The target was putative septation protein SpoVG from Mycoplasmatota.

Target sequence: MQVTDVKIRKISGESRLRGVASITFDNSFVLNDIRVIEGARGIFIAMPSRKTTKGTFRDIAHPVNTETRQIIEECIKVKYQDLLDNPVEEEHEK

Starting minibinder: GPEEEEQLREYVRSQEQNLPPSFRRIENGPDVTRLRRIVPVRFKGFVKTYEVIVELDKNGNILDIIFIQIGEIPESEAAQQ

In silico complex, binder last:
């Protein structure tokens, strides 16, 4: 399973939420609404989740091993840093 | 604002030794554990809903407490119970 695309919508402001990411695997499967968050140890991601009828939260999707989580995080971190370094490249969504 | 964040931070620290079951573990890297809860907070005129994420080191110490606003409604609507 390979990451074949990463898109991030940056969020500006005072919040620790830095962006919302979409990641595509094998040109075949997309996972939306991954949150890009700045923590004490750097950027991390939070998988999309929903509130259950019991009032708890459950991830809609998640990696099932550490290696996969790290691959996803690294790909998103690289894209996020690229967006910080090259803001003019996107010409900023009108 | 900073005042609201300080109140939430103190709340989370008061729960540290007895984090309630409503805090759910997010799967994390090998040296950081992250817990998440949705918390409504009252302000004058409205209720803001926050996603609160607590970062812990491998010894269970709080590294950070992160607040992300995910909703806001007028207090008059929130008080209709």
């Amino acid at each position: 399973m390979q990451v074949t695309d990463v898109k991030i919508r940056k969020i500006s402001g005072e919040s620790r939420l830095r962006g919302v990411a979409s990641i595509t695997f094998d040109n075949s499967f997309v996972l939306n609404d991954i949150r890009v968050i700045e923590g004490a140890r750097g950027i991390f991601i939070a998988m999309p989740s929903r509130k259950t009828t019991k009032g708890t939260f459950r991830d809609i999707a998640h990696p099932v091993n550490t290696e996969t989580r790290q691959i996803i995080e690294e790909c998103i971190k690289v894209k996020y840093q690229d967006l910080l370094d090259n803001p003019v490249e996107e010409e900023h969504e009108k | 604002g900073p005042e609201e964040e300080e109140q939430l931070r103190e709340y989370v620290r008061s729960q540290e030794q007895n984090l309630p079951p409503s805090f759910r573990r997010i799967e994390n890297g090998p040296d950081v554990t992250r817990l998440r809860r949705i918390v409504p907070v009252r302000f004058k005129g409205f209720v803001k809903t926050y996603e609160v994420i607590v970062e812990l080191d491998k010894n269970g110490n709080i590294l950070d407490i992160i607040f992300i606003q995910i909703g806001e409604i007028p207090e008059s609507e929130a008080a209709q119970q």

All structures and binding outcomes here were predicted in silico, not measured.

## Mutant 1: E51D, I53L

E51D and I53L, in the binder's third strand, were expected to enhance affinity over the starting design. The shorter Asp51 kept the salt bridge to target Arg35, while Leu53 packed against target Ile37 as well as Phe44. Elsewhere, binder Ile26 and Arg36 gained hydrogen bonds to target Arg69 and the Met47 backbone, respectively, and binder Thr49 met target Phe57. Fuller hydrophobic packing may have helped, though neither edit was tested alone. This mutant became the parent, the base for further edits.

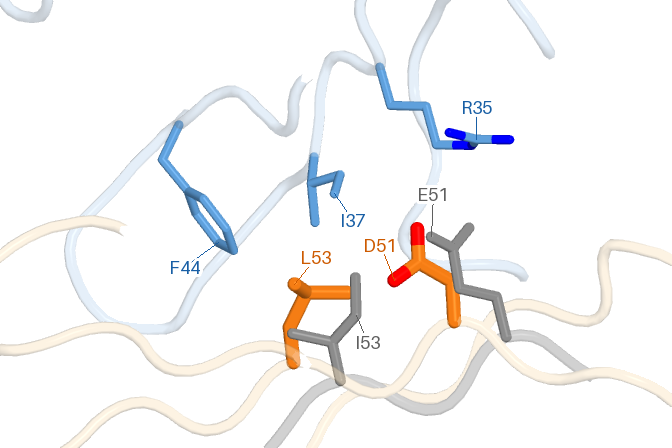
E51D and I53L near target Arg35, Ile37 and Phe44, with old side chains gray, new ones orange and target residues blue. Each close-up shows one of several predicted models, with close polar atoms joined by dashes; the text counts only contacts that most of the models share.

## Mutant 2: E27Q

E27Q, in the first strand, left computed binding about unchanged. Glu27 had lain against target Arg69, close to the like-charged Glu73. Gln27 kept the packing and hydrogen-bonded to Glu73, but relief from repulsion was perhaps offset by weaker attraction to Arg69. The parent stayed.

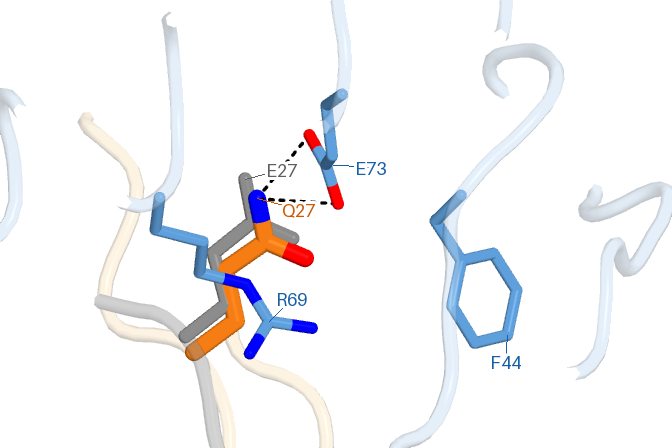
E27Q beside target Phe44, Arg69 and Glu73.

## Mutant 3: E55R

With E55R, in the third strand, the design was far less likely to bind, by the model. Glu55 had rested on target Gly39 and hydrogen-bonded to the Ala40 backbone. The mutant could not be placed reliably, so its contacts were unknown. Arginine probably could not replace a carboxylate as a hydrogen-bond acceptor at this loop, and it was discarded.

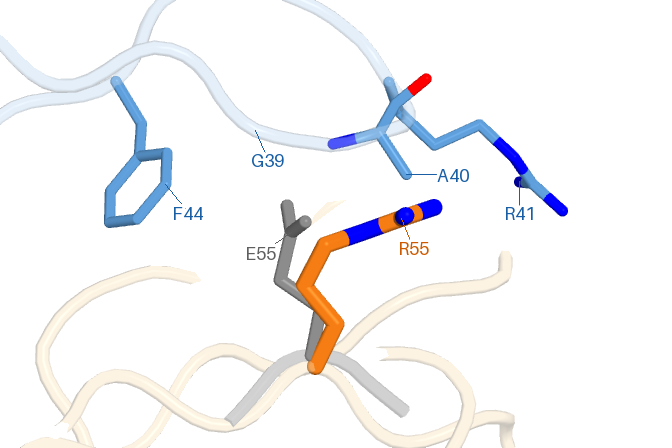
E55R laid onto the parent's pose, by target Gly39, Ala40, Arg41 and Phe44.

## Mutant 4: I38T, I66P

I38T in the second strand and I66P in the fourth scored below the parent. Both positions kept their target partners: Phe57 for Thr38, and Arg16, Ile37 and Phe44 for Pro66. Binder Asp64 gained a hydrogen bond to the target Ala40 backbone, while binder Thr49 left Phe57. Threonine offers less nonpolar surface and proline suits strands poorly, so either could have been responsible. Neither was kept.

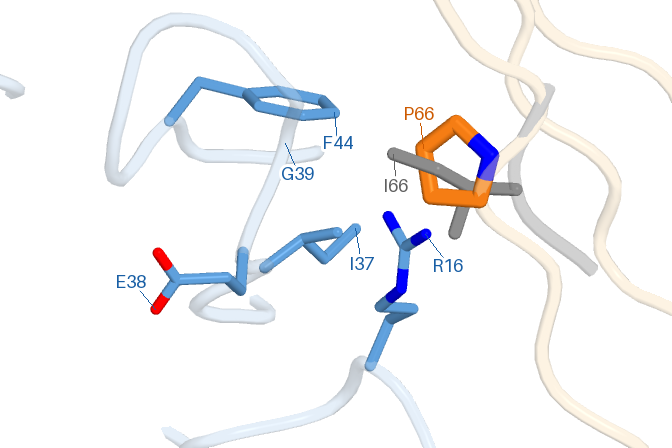
I66P with target Arg16, Ile37 and Phe44.

## Mutant 5: R24F, I68L

Computed binding went down with R24F and I68L. In the first strand, Phe24 gave up a salt bridge to target Asp59 and only grazed it and Phe57. In the fourth, Leu68 kept target Leu17 and Ile37 and added Arg16. The lost charge pair seemed the likelier cause, and the parent was retained.

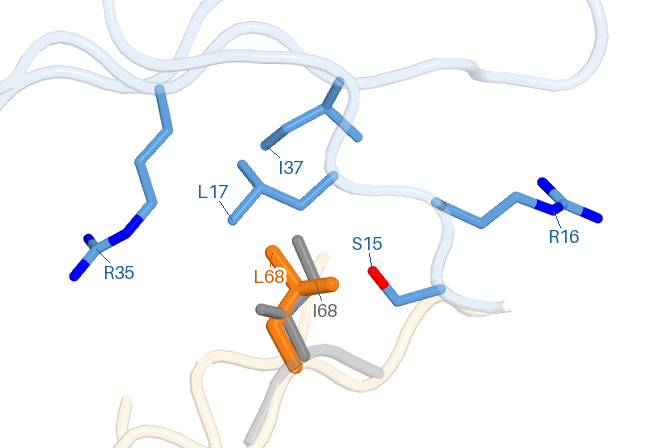
I68L near target Arg16, Leu17 and Ile37.

## Mutant 6: R36Y, I70Q

R36Y and I70Q were expected to reduce affinity sharply, and the model found no dependable binding mode. Second-strand Arg36 had packed on target Ala46, hydrogen-bonded to Ser49 and the Met47 backbone, and paired with Asp59. Fourth-strand Ile70 had merely brushed target Arg35. Losing the arginine's network probably mattered more. Both edits were dropped.

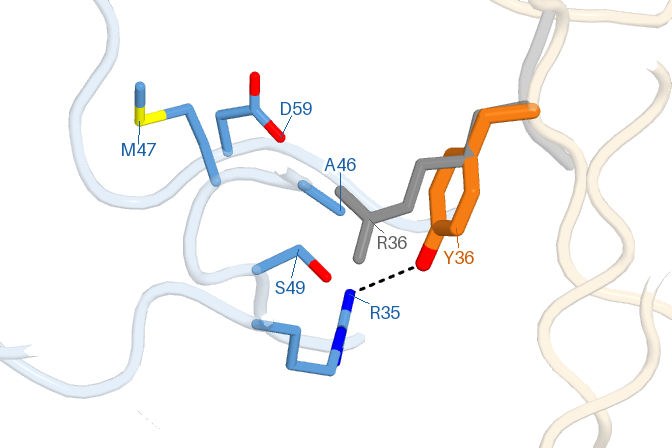
R36Y among target Arg35, Ala46, Met47, Ser49 and Asp59.

## Mutant 7: R34Y, R36K

The second-strand pair R34Y and R36K scored far below the parent, again without a trustworthy pose. Arg34 had lain against target Phe44. Lysine preserved the charge at binder position 36, but lacks arginine's broad array of hydrogen-bond donors. Either change might have caused the drop, and neither went forward.

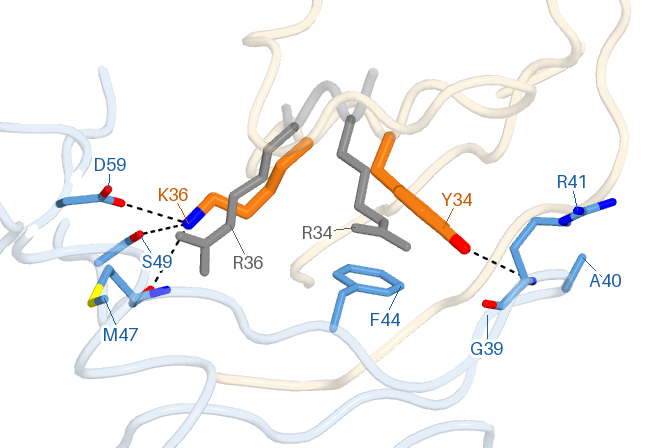
R34Y and R36K near target Phe44, Met47, Ser49 and Asp59.

## Mutant 8: L53F

L53F made no appreciable difference to predicted affinity. The larger third-strand side chain reached target Ala46 in addition to Ile37 and Phe44. However, binder Glu27 lost its packing on target Arg69, and binder Thr49 on target Phe57, possibly cancelling the gain. Leucine remained.

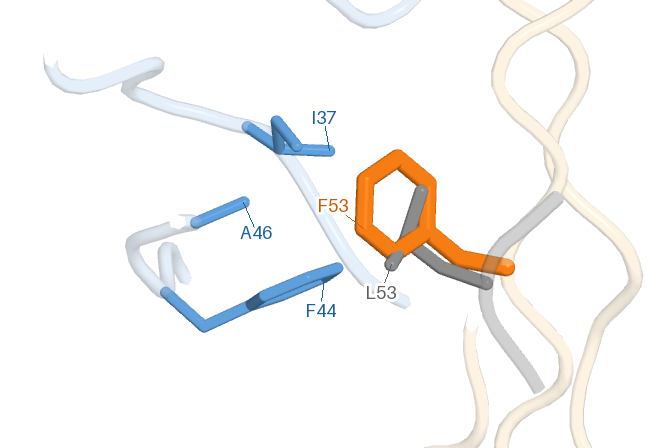
L53F against target Ile37, Phe44 and Ala46.

## Mutant 9: G29T, V41L

G29T and V41L, in the first and second strands, made the design more likely to bind, by the model. Neither position touched the target consistently before or after, so contacts did not explain the gain. Threonine suits strands better than glycine and may have steadied the fold. Both edits passed into the new parent.

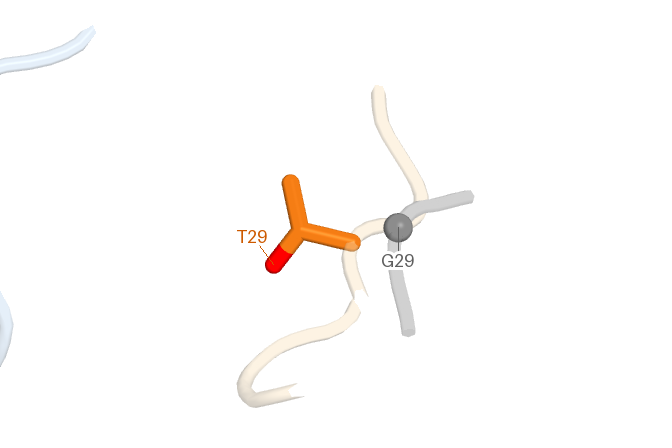
G29T, with no target residue close enough to be drawn.

## Mutant 10: S22V

With the loop edit S22V, computed binding went up. Neither serine nor valine made a lasting target contact, but binder Leu63 gained packing on target Ala40. The benefit was presumably indirect, and this mutant became the parent.

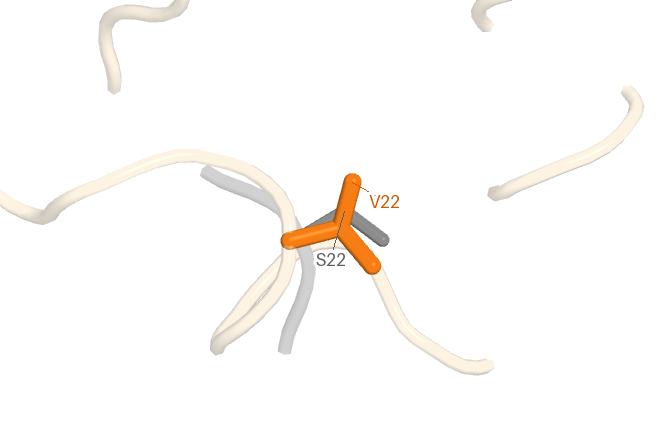
S22V, with no target residue near enough to show.

## Mutant 11: L63Y, D64Y

L63Y and D64Y, in the fourth strand, were expected to reduce affinity greatly. Tyr63 kept target Ala40 and Arg41 and added a hydrogen bond to the latter. Tyr64 packed on target Arg16, Gly39 and Ala40, but replaced the Arg16 salt bridge with a hydrogen bond. Binder Ile26 also met target Phe44. The added contacts may not have repaid the lost charge pair or the bulk of two rings. The parent stood.

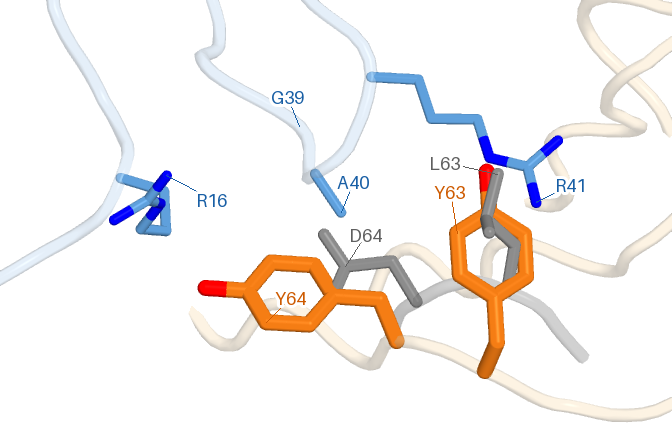
L63Y and D64Y by target Arg16, Gly39, Ala40 and Arg41.

## Mutant 12: E27K, E55Q

E27K with E55Q scored far below the parent. Lys27 traded a salt bridge with target Arg69 for one with Glu73, and came near the like-charged Lys77. Gln55 lost the hydrogen bond to the target Ala40 backbone and scarcely reached that loop. Binder Leu63 also left the loop, although binder Val32 and Asp64 gained contacts there. Given the E55R result, losing Glu55 was a plausible cause. Neither edit was adopted.

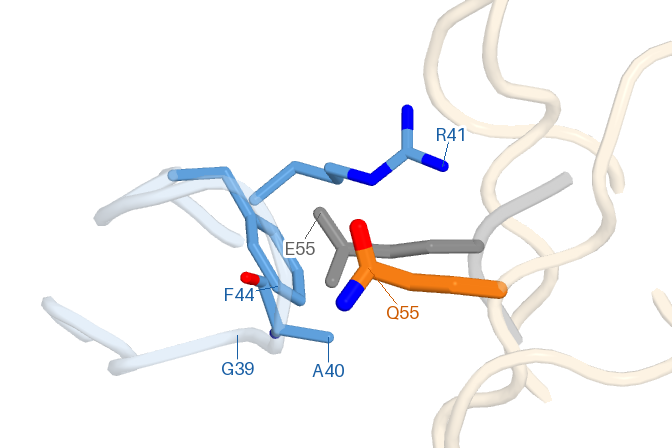
E55Q near target Gly39, Ala40, Arg41 and Phe44.

## Mutant 13: E55T, L63W

Computed binding fell steeply with E55T and L63W. Thr55 held no stable target contact, whereas Trp63 packed on target Ala40 and Arg41 as leucine had. Binder Asp64 picked up a hydrogen bond to the Ala40 backbone. Threonine was probably too short to stand in for glutamate, though the bulky tryptophan may have contributed. Both were discarded.

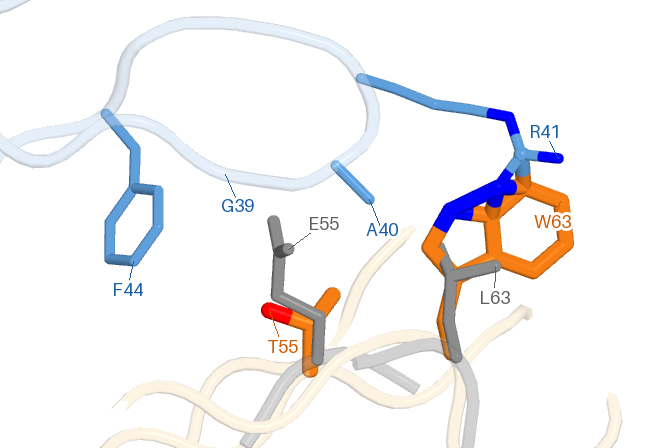
L63W and E55T beside target Gly39, Ala40, Arg41 and Phe44.

## Mutant 14: I68Y, I70R

The fourth-strand edits I68Y and I70R scored about level with the parent. Tyr68 added target Arg35 to its Leu17 and Ile37 contacts. Arg70 hydrogen-bonded to the target Ser49 backbone but put a positive charge near Arg35, which lost its salt bridge to binder Asp51. Gains and losses apparently balanced, and the parent was unchanged.

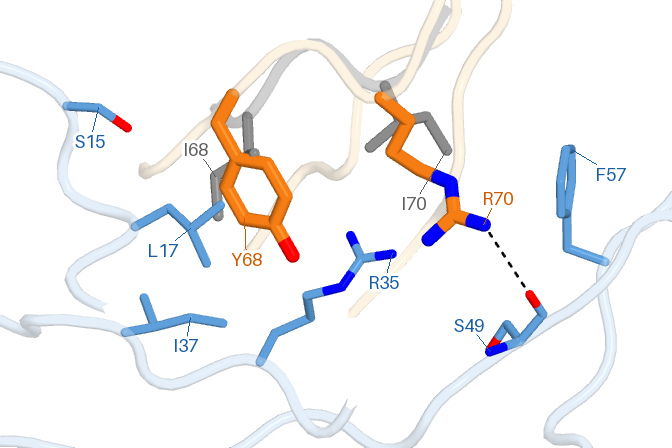
I68Y and I70R around target Leu17, Arg35, Ile37 and Ser49.

## Mutant 15: I68H, I70L

I68H and I70L left the design less likely to bind, by the model. His68 touched target Leu17 and Arg35 but lost Ile37, and Leu70, like isoleucine, only skimmed Arg35. Binder Asp51 again lost its salt bridge, this time with poorer hydrophobic packing and no new hydrogen bond, which may explain the decline. The edits were dropped.

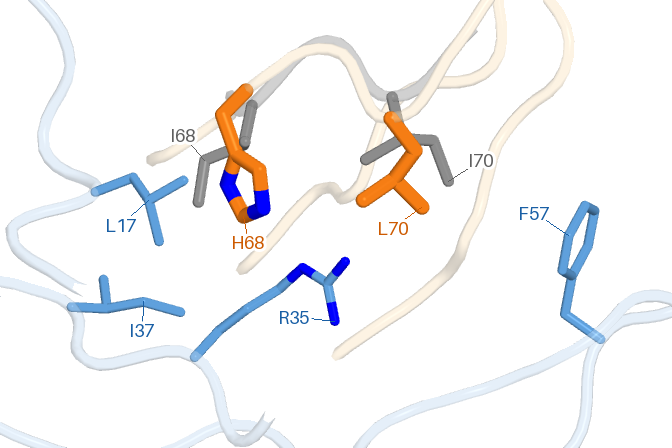
I68H and I70L near target Leu17, Arg35, Ile37 and Phe57.

## Mutant 16: D31L, I70Y

D31L, in a loop, and I70Y were expected to reduce affinity. Leu31 stayed as marginal to target Arg41 as aspartate had been. Tyr70 packed on target Arg35 and Phe57 and hydrogen-bonded to the Ser49 backbone. Binder Ile26 and Val32 gained packing too, while binder Leu63 lost target Ala40. These mostly added contacts did not account for the result. The parent was kept.

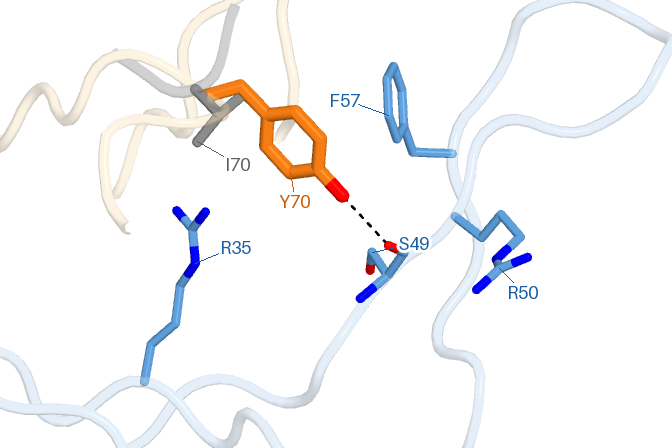
I70Y with target Arg35, Ser49 and Phe57.

## Mutant 17: R36E, E55D

R36E and E55D sent computed binding far down. Glu36 paired with target Arg35, but lost Ala46 and Met47 and faced Asp59 with a like charge. Asp55 paired with target Arg41 instead of holding Gly39 and the Ala40 backbone. The binder's Glu27 salt bridge and some Leu53 and Leu63 packing also disappeared. The new charge pairs seemed poor substitutes for the old backbone hydrogen bonds, and neither edit was retained.

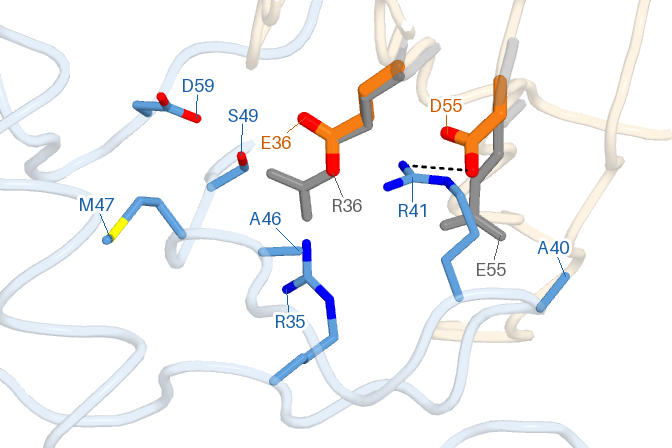
R36E and E55D near target Arg35, Ala40, Arg41, Met47 and Asp59.

## What the predictions favored

Mutant 10 was the best design overall, carrying S22V, G29T, V41L, E51D and I53L. It scored far above the starting design, with a confidently modelled interface.

Final sequence: GPEEEEQLREYVRSQEQNLPPVFRRIENTPDVTRLRRIVPLRFKGFVKTYDVLVELDKNGNILDIIFIQIGEIPESEAAQQ

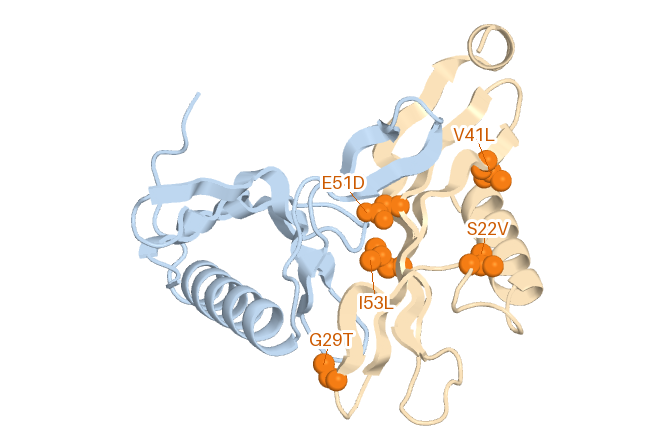
The final complex, with the target pale blue, the binder pale orange and side chains that differ from the start as orange spheres.

The predictions favored a hydrophobic center: binder Leu53, Ile66 and Ile68 over target Leu17, Ile37 and Phe44, flanked by binder Arg34 on Phe44, Ile38 on Phe57 and Leu63 on Ala40 and Arg41. Phenylalanine at binder position 53 was tolerated without benefit.

Around that center, they favored matched charges, with binder Arg24 and Arg36 facing target Asp59, and binder Glu27, Asp51 and Asp64 facing target Arg69, Arg35 and Arg16, respectively. Glutamine served about equally at position 27, and binder Ile26 added a backbone hydrogen bond to Arg69.

Binder Glu55 and Arg36, both hydrogen-bonded to the target backbone, looked least replaceable. Every mutant that changed either scored far lower, though only E55R was tested alone. The predictions also argued against mutants that swapped salt bridges for aromatic rings or put proline in a strand. Extra contacts alone were a poor guide, and two of the gains came from positions with no steady hold on the target.